Q: The target is a HEAT repeat domain-containing protein from Pseudomonas: MQKPSRNEAIANSYENIYDHGQRVRVKAWVALQAGDMEEAKKLLFIADLCDRSLVKVLARNPIWYS

The starting antibody Fv, numbered sequentially along each chain, is: VH: QITLKESGPTLVKPTQTLTLTCTFSGFSLSKRYLLVSWIRQPPGKALEWLALILTDKLKENNPSLKSRLTVTKDTSKNQVVLTMTNMDPVDTATYYCARQENKPAFEYWGQGTLVTVSS VL: DIQMTQSPSSLSTSVGDRVTITCRASQGIDNYLAWYQQKPGKAPKLLIYEASSLASGVASRFSGSGSGTDFTFTISSLQPEDVATYFCQQNDEMPWTFGQGTKLEIK

Here is the predicted structure of the unmutated complex.
């Protein structure tokens, strides 16, 4: 299997973090519906870490547009 | 040719809200993974990064100004908009929009717009 | 926040001279450092990124070096059109922060 291009590798990393963050937010919503405020807070903190990681990946490794 | 151009009022009174628009030409803001930043420079002082936006849900403000700043992206108009509340004379500065491309640095800058905050 | 400290704050020298400007970060930033040139009334122009990489279309007399906390920007032979303010910027950790600038003048 060929190695991904630079842009593909960056995009794959971004999408993996994005998908993880979305799964975490769904779990946080479920915790909120169940009244588990402690678990919901923990999960929302992890989701925020995912958001900051997404921005950092692109700021350090901008996609090349030509 | 990619260009960015800031537009908005040049004179604002203290406590008013500033709204600035950055218009892109020669490049589409609908491109995925594109970071756009707002940066200001008070006269004779260092540049200060204000905020960035990737999507309307993925954005960051400088913590020192966080509650005062709102940034949005309108891909249909190819624009990024900065709103800054409760303006004060110390906020007098030239305001720039800027973006990265191919480099972890700000390669593309708008011309800047001077905003003066005074009674 | 990462503080960026430049030295000197101003410099007056002659055409043809070698110019050296330094930038120090308050914590390690690896090579996530850029250098900009700014002329009065104009937006900054990127010269150097990743501490030592020359931006497209930038003259070869400009160079950068360093990693970690200590960085150097050099103009090998000053030209009249190089009169400007020069400043560094780190993009290792948000908020991005800039040096206060070095105003370069010709004697």
């Amino acid at each position: 299997m060929q190695k991904p291009s630079r842009n593909e590798a960056i995009a794959n990393s971004y999408e993996n973090i994005y998908d993880h963050g979305q799964r975490v937010r769904v779990k946080a919503w479920v915790a909120l519906q169940a009244g588990d405020m402690e678990e919901a807070k923990k999960l929302l903190f992890i989701a925020d870490l995912c958001d900051r990681s997404l921005v950092k990946v692109l700021a350090r490794n901008p996609i090349w547009y030509s | 040719q990619i260009t960015l151009k800031e537009s908005g009022p040049t004179l604002v009174k203290p406590t008013q809200t500033l709204t600035l628009t950055c218009t892109f030409s020669g490049f589409s803001l609908s491109k995925r993974y594109l970071l756009v930043s707002w940066i200001r420079q008070p006269p004779g002082k260092a540049l200060e990064w204000l905020a960035l936006i990737l999507t309307d849900k993925l954005k960051e403000n400088n913590p020192s100004l966080k509650s005062r700043l709102t940034v949005t992206k309108d891909t249909s108009k190819n624009q990024v908009v900065l709103t800054m509340t409760n303006m004060d004379p110390v906020d007098t500065a030239t305001y720039y929009c800027a973006r990265q491309e191919n480099k972890p640095a700000f390669e593309y800058w708008g011309q800047g717009t001077l905003v003066t905050v005074s009674s | 926040d990462i503080q960026m400290t430049q030295s000197p704050s101003s410099l007056s020298t002659s055409v043809g001279d070698r110019v050296t400007i330094t930038c120090r970060a308050s914590q390690g930033i690896d090579n996530y450092l850029a250098w900009y040139q700014q002329k009065p009334g104009k937006a900054p122009k990127l010269l150097i990124y990743e501490a030592s990489s020359l931006a497209s279309g930038v003259a070869s007399r400009f160079s950068g070096s360093g990693s970690g906390t200590d960085f150097t920007f050099t103009i090998s032979s000053l030209q009249p059109e190089d009169v400007a303010t020069y400043f560094c910027q780190q993009n290792d950790e948000m908020p991005w922060t800039f040096g206060q600038g070095t105003k370069l003048e010709i004697k």

A: All structures and binding effects here are computed predictions, not laboratory measurements.

Q: How does the first trial, VL Glu93→Asp, alter recognition of the target?

A: Predicted recognition is about the same, so the start remains the reference, the best design so far. Either acid at this CDR-L3 position forms a salt bridge with target Lys56, suggesting that the shorter reach suffices.

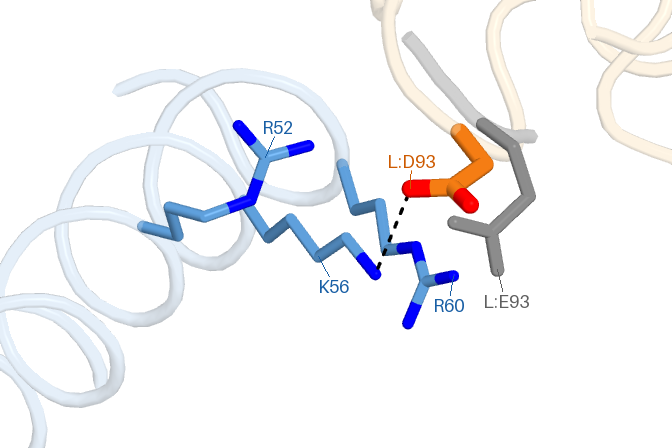
VL Glu93→Asp with target Arg52, Lys56 and Arg60, showing the old side chain in gray, the new in orange and the target in blue. Throughout, dashed lines are the polar contacts of just the one model drawn; a bond that most other predictions lack is treated as absent in the text.

Q: Does VH Tyr33→Asp improve binding over the reference?

A: No, predicted binding declines sharply. This CDR-H1 tyrosine rests against target Ala11, Tyr14, Leu58 and Ile63 and hydrogen-bonds to Glu15. Aspartate yields no reliable complex, probably because a small acid cannot cover that largely hydrophobic patch.

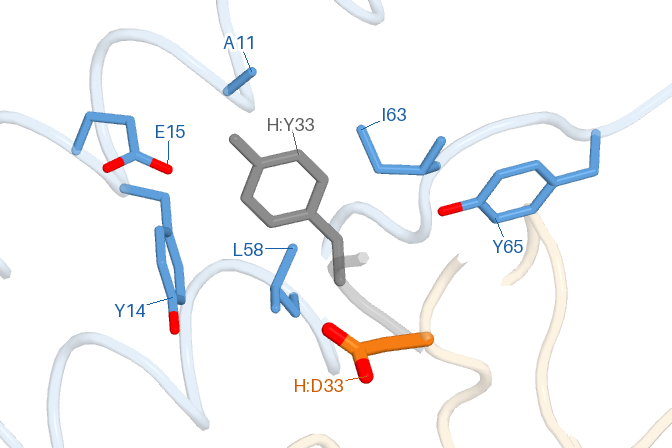
VH Tyr33→Asp, laid onto the reference pose, with target Tyr14, Glu15, Leu58 and Ile63.

Q: Does VH Glu101→Met make a better binder?

A: Yes, it is predicted to, and it becomes the reference. In CDR-H3, glutamate only grazes target Tyr65, whereas methionine packs against it. VH Pro104 also gains contact with target Pro62, and VL Met94 with target Arg52. The benefit may come from removing the acid as much as from the added packing.

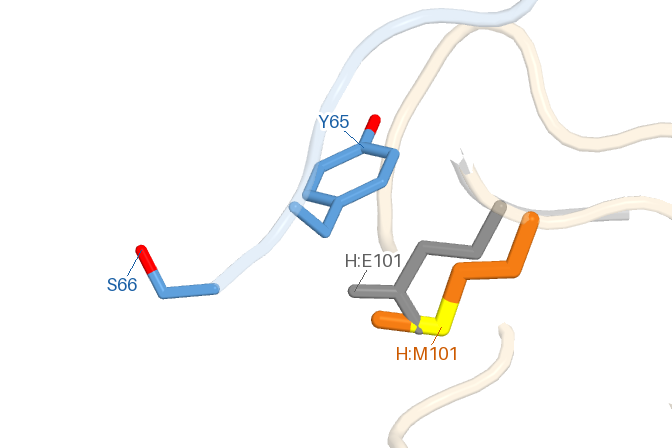
VH Glu101→Met with target Tyr65 and Ser66.

Q: Should I be worried or hopeful about VH Tyr33→Ile?

A: Worried: binding is predicted to worsen greatly. The antibody can no longer be placed with confidence. Hydrophobicity alone apparently cannot replace the ring's broad packing and the hydrogen bond to target Glu15.

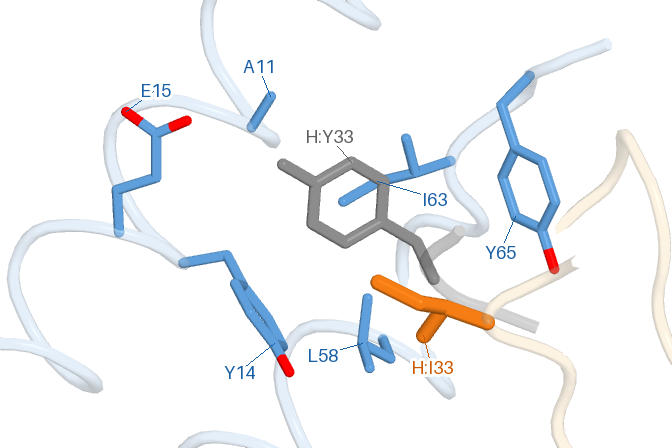
VH Tyr33→Ile with target Tyr14, Glu15, Leu58 and Ile63.

Q: Is VH Asn102→Arg affinity-enhancing, affinity-reducing or neutral?

A: Affinity-enhancing in the prediction, so it joins VH Met101 in the reference. This CDR-H3 position keeps its packing and backbone hydrogen bond with target Trp64 but loses a hydrogen bond to the backbone of target Tyr65. VH Gln100 replaces VH Pro104 against target Pro62, and VH Met101 leaves target Tyr65. Arginine's length and charge may suit the aromatic tryptophan, though the contacts alone do not explain the gain.

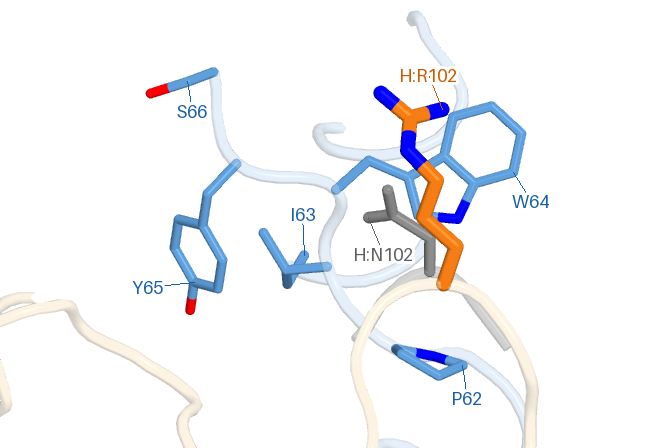
VH Asn102→Arg with target Pro62, Trp64 and Tyr65.

Q: Does VH Arg102→Gln lose or gain affinity against the new reference?

A: It loses predicted affinity. Glutamine keeps both interactions with target Trp64, so the cause may be its shorter reach or lack of charge.

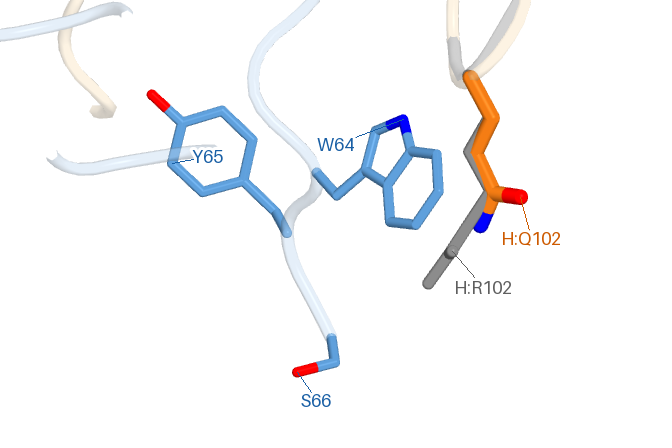
VH Arg102→Gln with target Trp64, Tyr65 and Ser66.

Q: What does VL Asp92→Leu do to recognition?

A: Modelled recognition is essentially unchanged, and the reference stands. This CDR-L3 position loses its salt bridge with target Arg60 but keeps the backbone hydrogen bond to it, suggesting that the charge pair adds little.

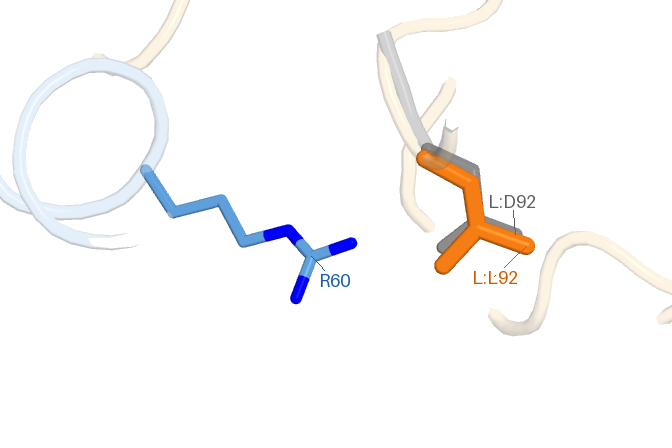
VL Asp92→Leu with target Arg60.

Q: Compared with the reference, does binding improve with VH Leu54→Ile?

A: No, computed binding declines. The CDR-H2 leucine lies against target Tyr14 and Leu58, and isoleucine trades Tyr14 for Val55. VH Arg32 and VH Tyr33 gain contacts, but VH Leu35 and VH Leu52 lose target Val55, and VH Gln100 stops packing against target Ala59. Branching nearer the backbone seems to disturb the surrounding fit.

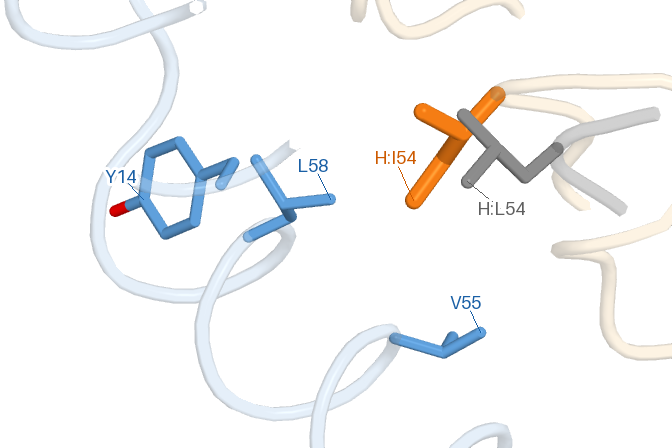
VH Leu54→Ile with target Tyr14, Val55 and Leu58.

Q: Is the antibody a better binder with VH Arg32→Lys?

A: No, it is predicted to be much the same, so arginine stays. Lysine preserves this CDR-H1 position's salt bridge with target Glu15 and backbone hydrogen bond to target Tyr65.

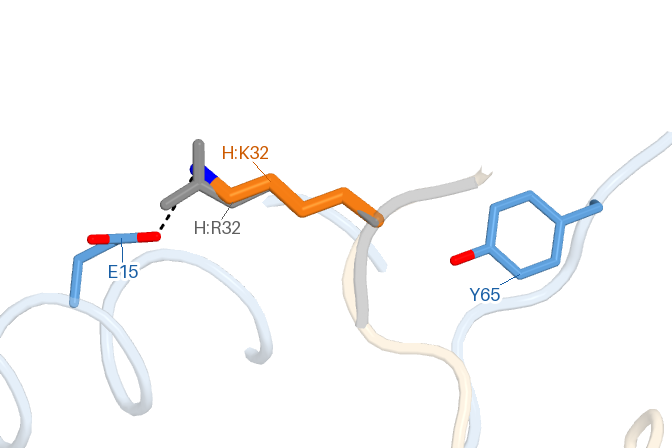
VH Arg32→Lys with target Glu15 and Tyr65.

Q: Is VH Arg32→His cause for hope or concern?

A: Concern, as binding is expected to be far weaker. The backbone bond to target Tyr65 survives, but the salt bridge with target Glu15 disappears. Histidine is shorter and mostly neutral, so this position appears to need a long, positive side chain.

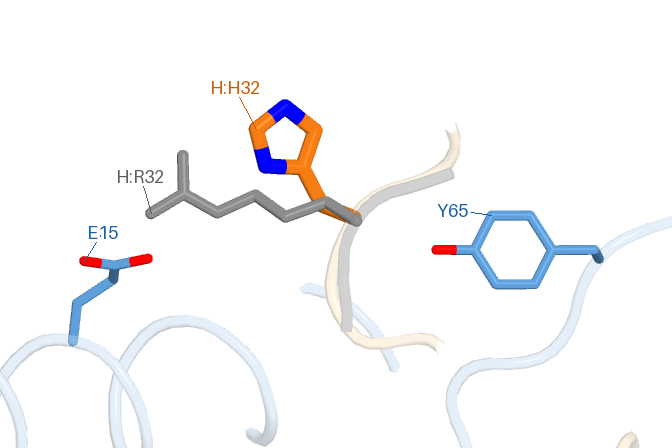
VH Arg32→His with target Glu15 and Tyr65.

Q: How would you classify the effect of VH Arg102→Ile on affinity?

A: Strongly affinity-reducing, by prediction. Arginine lies against target Trp64, while isoleucine gives no dependable binding arrangement to compare. A short, branched, uncharged side chain may fit this loop poorly.

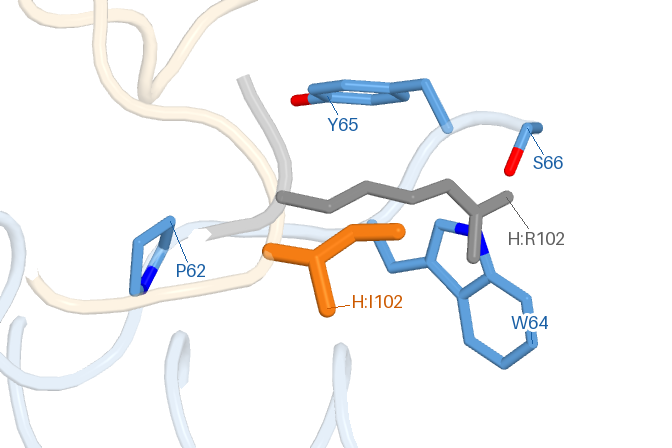
VH Arg102→Ile with target Pro62, Trp64 and Tyr65.

Q: Is affinity gained or lost with VH Met101→Gly?

A: A gain is predicted, and this becomes the reference. Methionine by now only brushes target Pro62 and Ile63, and glycine only Pro62, so direct contacts do not account for it. Glycine may let CDR-H3 settle more comfortably.

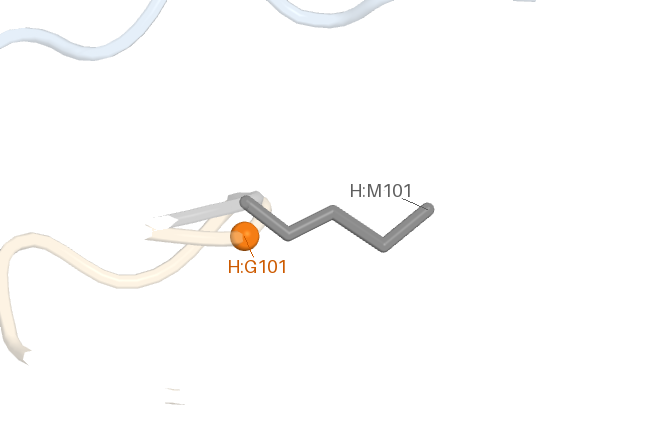
VH Met101→Gly, with no target residue close enough to draw.

Q: How does recognition respond to VH Arg102→Tyr?

A: It worsens greatly in the prediction. Tyrosine still touches target Trp64, but the backbone hydrogen bond there is gone, as is the one from VL Met94 to target Arg52. The rigid, neutral ring may shift how the antibody sits.

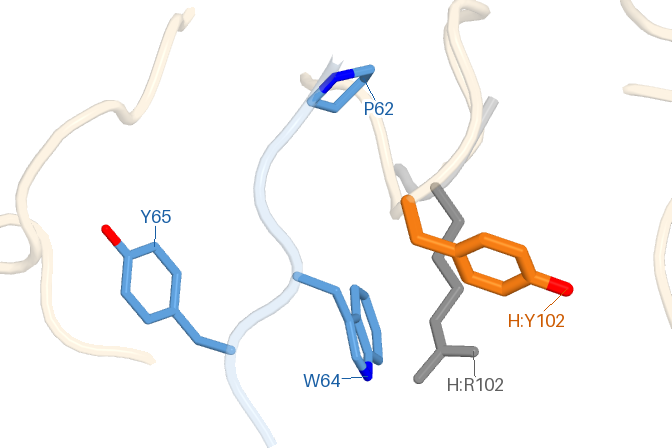
VH Arg102→Tyr with target Pro62, Trp64 and Tyr65.

Q: Does the VH Thr55→Asp version bind better than the reference?

A: No, predicted binding is on a par, and threonine stays. Neither residue at this CDR-H2 position makes lasting contact with the target. VH Leu58 replaces VH Leu35 against target Val55, while VH Glu60 loses its salt bridge with target Arg52 and nears the like-charged target Asp51, apparently at little net cost.

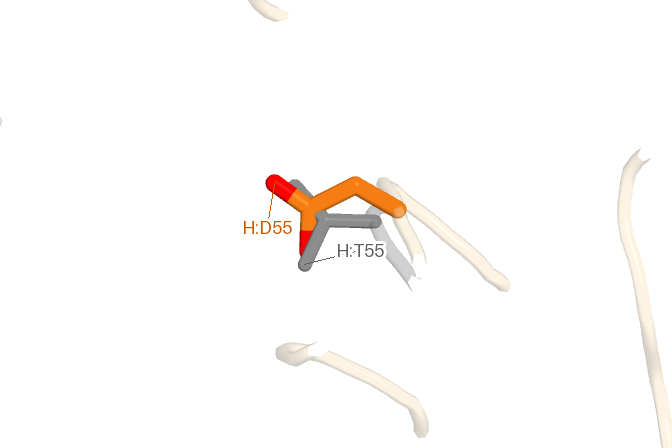
VH Thr55→Asp, with no target residue near enough to show.

Q: Does VL Met94→Gln give a better binder?

A: No, it is modelled as about equal and is not kept. This CDR-L3 position retains its packing and backbone hydrogen bond with target Arg52 but loses target Val55. The salt bridges from VH Glu60 to target Arg52 and VL Glu93 to target Lys56 also go, suggesting that they are secondary.

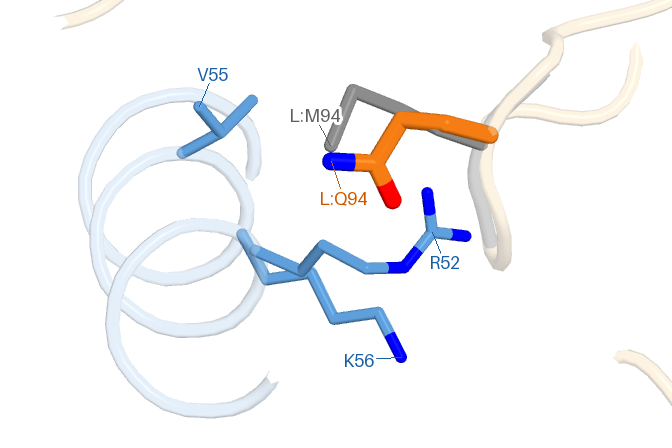
VL Met94→Gln with target Arg52, Val55 and Lys56.

Q: On the current reference, should VH Tyr33→Ile worry or encourage me?

A: It should worry you: predicted binding is again far worse. No trustworthy complex emerges without tyrosine's packing and its bond to target Glu15, so the altered CDR-H3 does not seem to compensate.

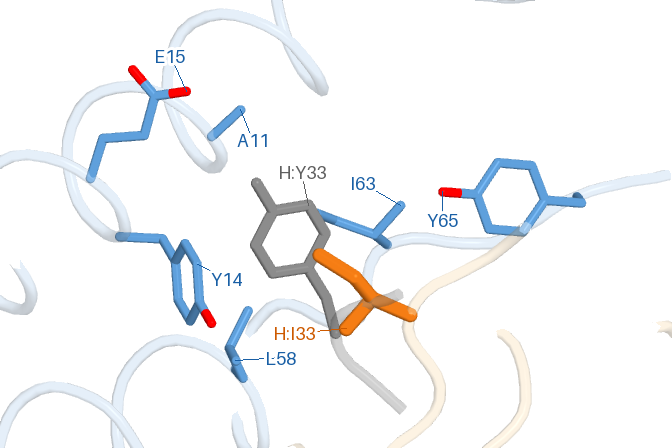
VH Tyr33→Ile with target Ala11, Tyr14, Glu15, Leu58 and Ile63.

Q: Would you class VH Lys31→Gly as enhancing, reducing or neutral for affinity?

A: Reducing, by a large predicted margin. The CDR-H1 lysine leans on target Tyr65, while glycine has no stable contact. VH Phe27 also loses that tyrosine, and the backbone hydrogen bonds from VH Arg32 to target Tyr65 and VH Arg102 to target Trp64 vanish. Glycine may loosen a loop that holds the target's tail in place.

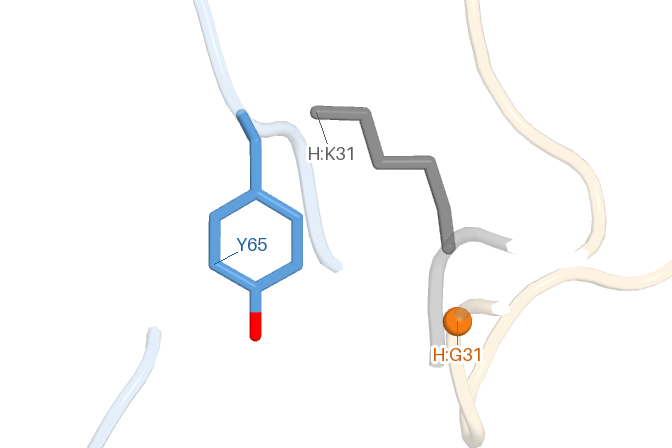
VH Lys31→Gly with target Tyr65.

Q: Which design is best overall?

A: The one carrying the mutations VH Glu101→Gly/Asn102→Arg. It has a confidently modelled interface and is predicted to bind far better than the start: VH: QITLKESGPTLVKPTQTLTLTCTFSGFSLSKRYLLVSWIRQPPGKALEWLALILTDKLKENNPSLKSRLTVTKDTSKNQVVLTMTNMDPVDTATYYCARQGRKPAFEYWGQGTLVTVSS VL: DIQMTQSPSSLSTSVGDRVTITCRASQGIDNYLAWYQQKPGKAPKLLIYEASSLASGVASRFSGSGSGTDFTFTISSLQPEDVATYFCQQNDEMPWTFGQGTKLEIK

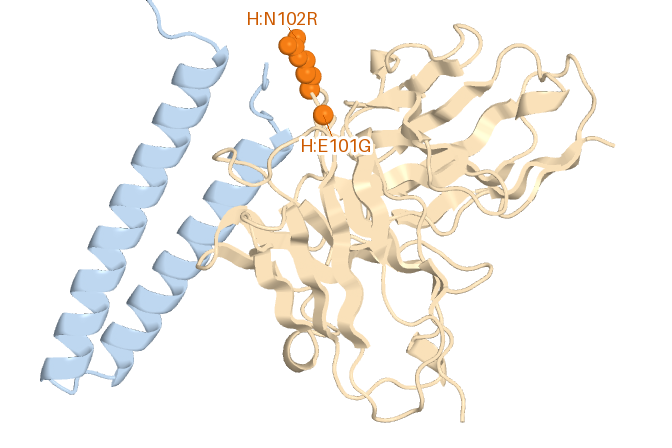
The whole final complex, with the target pale blue, the binder pale orange and side chains that differ from the start as orange spheres.

Q: What does this target want from a binder?

A: Against the target's helices, the predictions favor tyrosine at VH 33 to cover the hydrophobic patch, arginine or lysine at VH 32 to pair with target Glu15, and leucine at VH 54 against target Tyr14 and Leu58. At the target's tail, they favor VH Lys31 against Tyr65 and VH Arg102 against Trp64, with glycine at VH 101.

The predictions are more tolerant of the mutations tried at VL 92, 93 and 94 and VH 55, even when salt bridges are lost. They disfavor aspartate or isoleucine at VH 33, histidine at VH 32, glycine at VH 31, isoleucine at VH 54, and every uncharged residue tried at VH 102, especially isoleucine and tyrosine.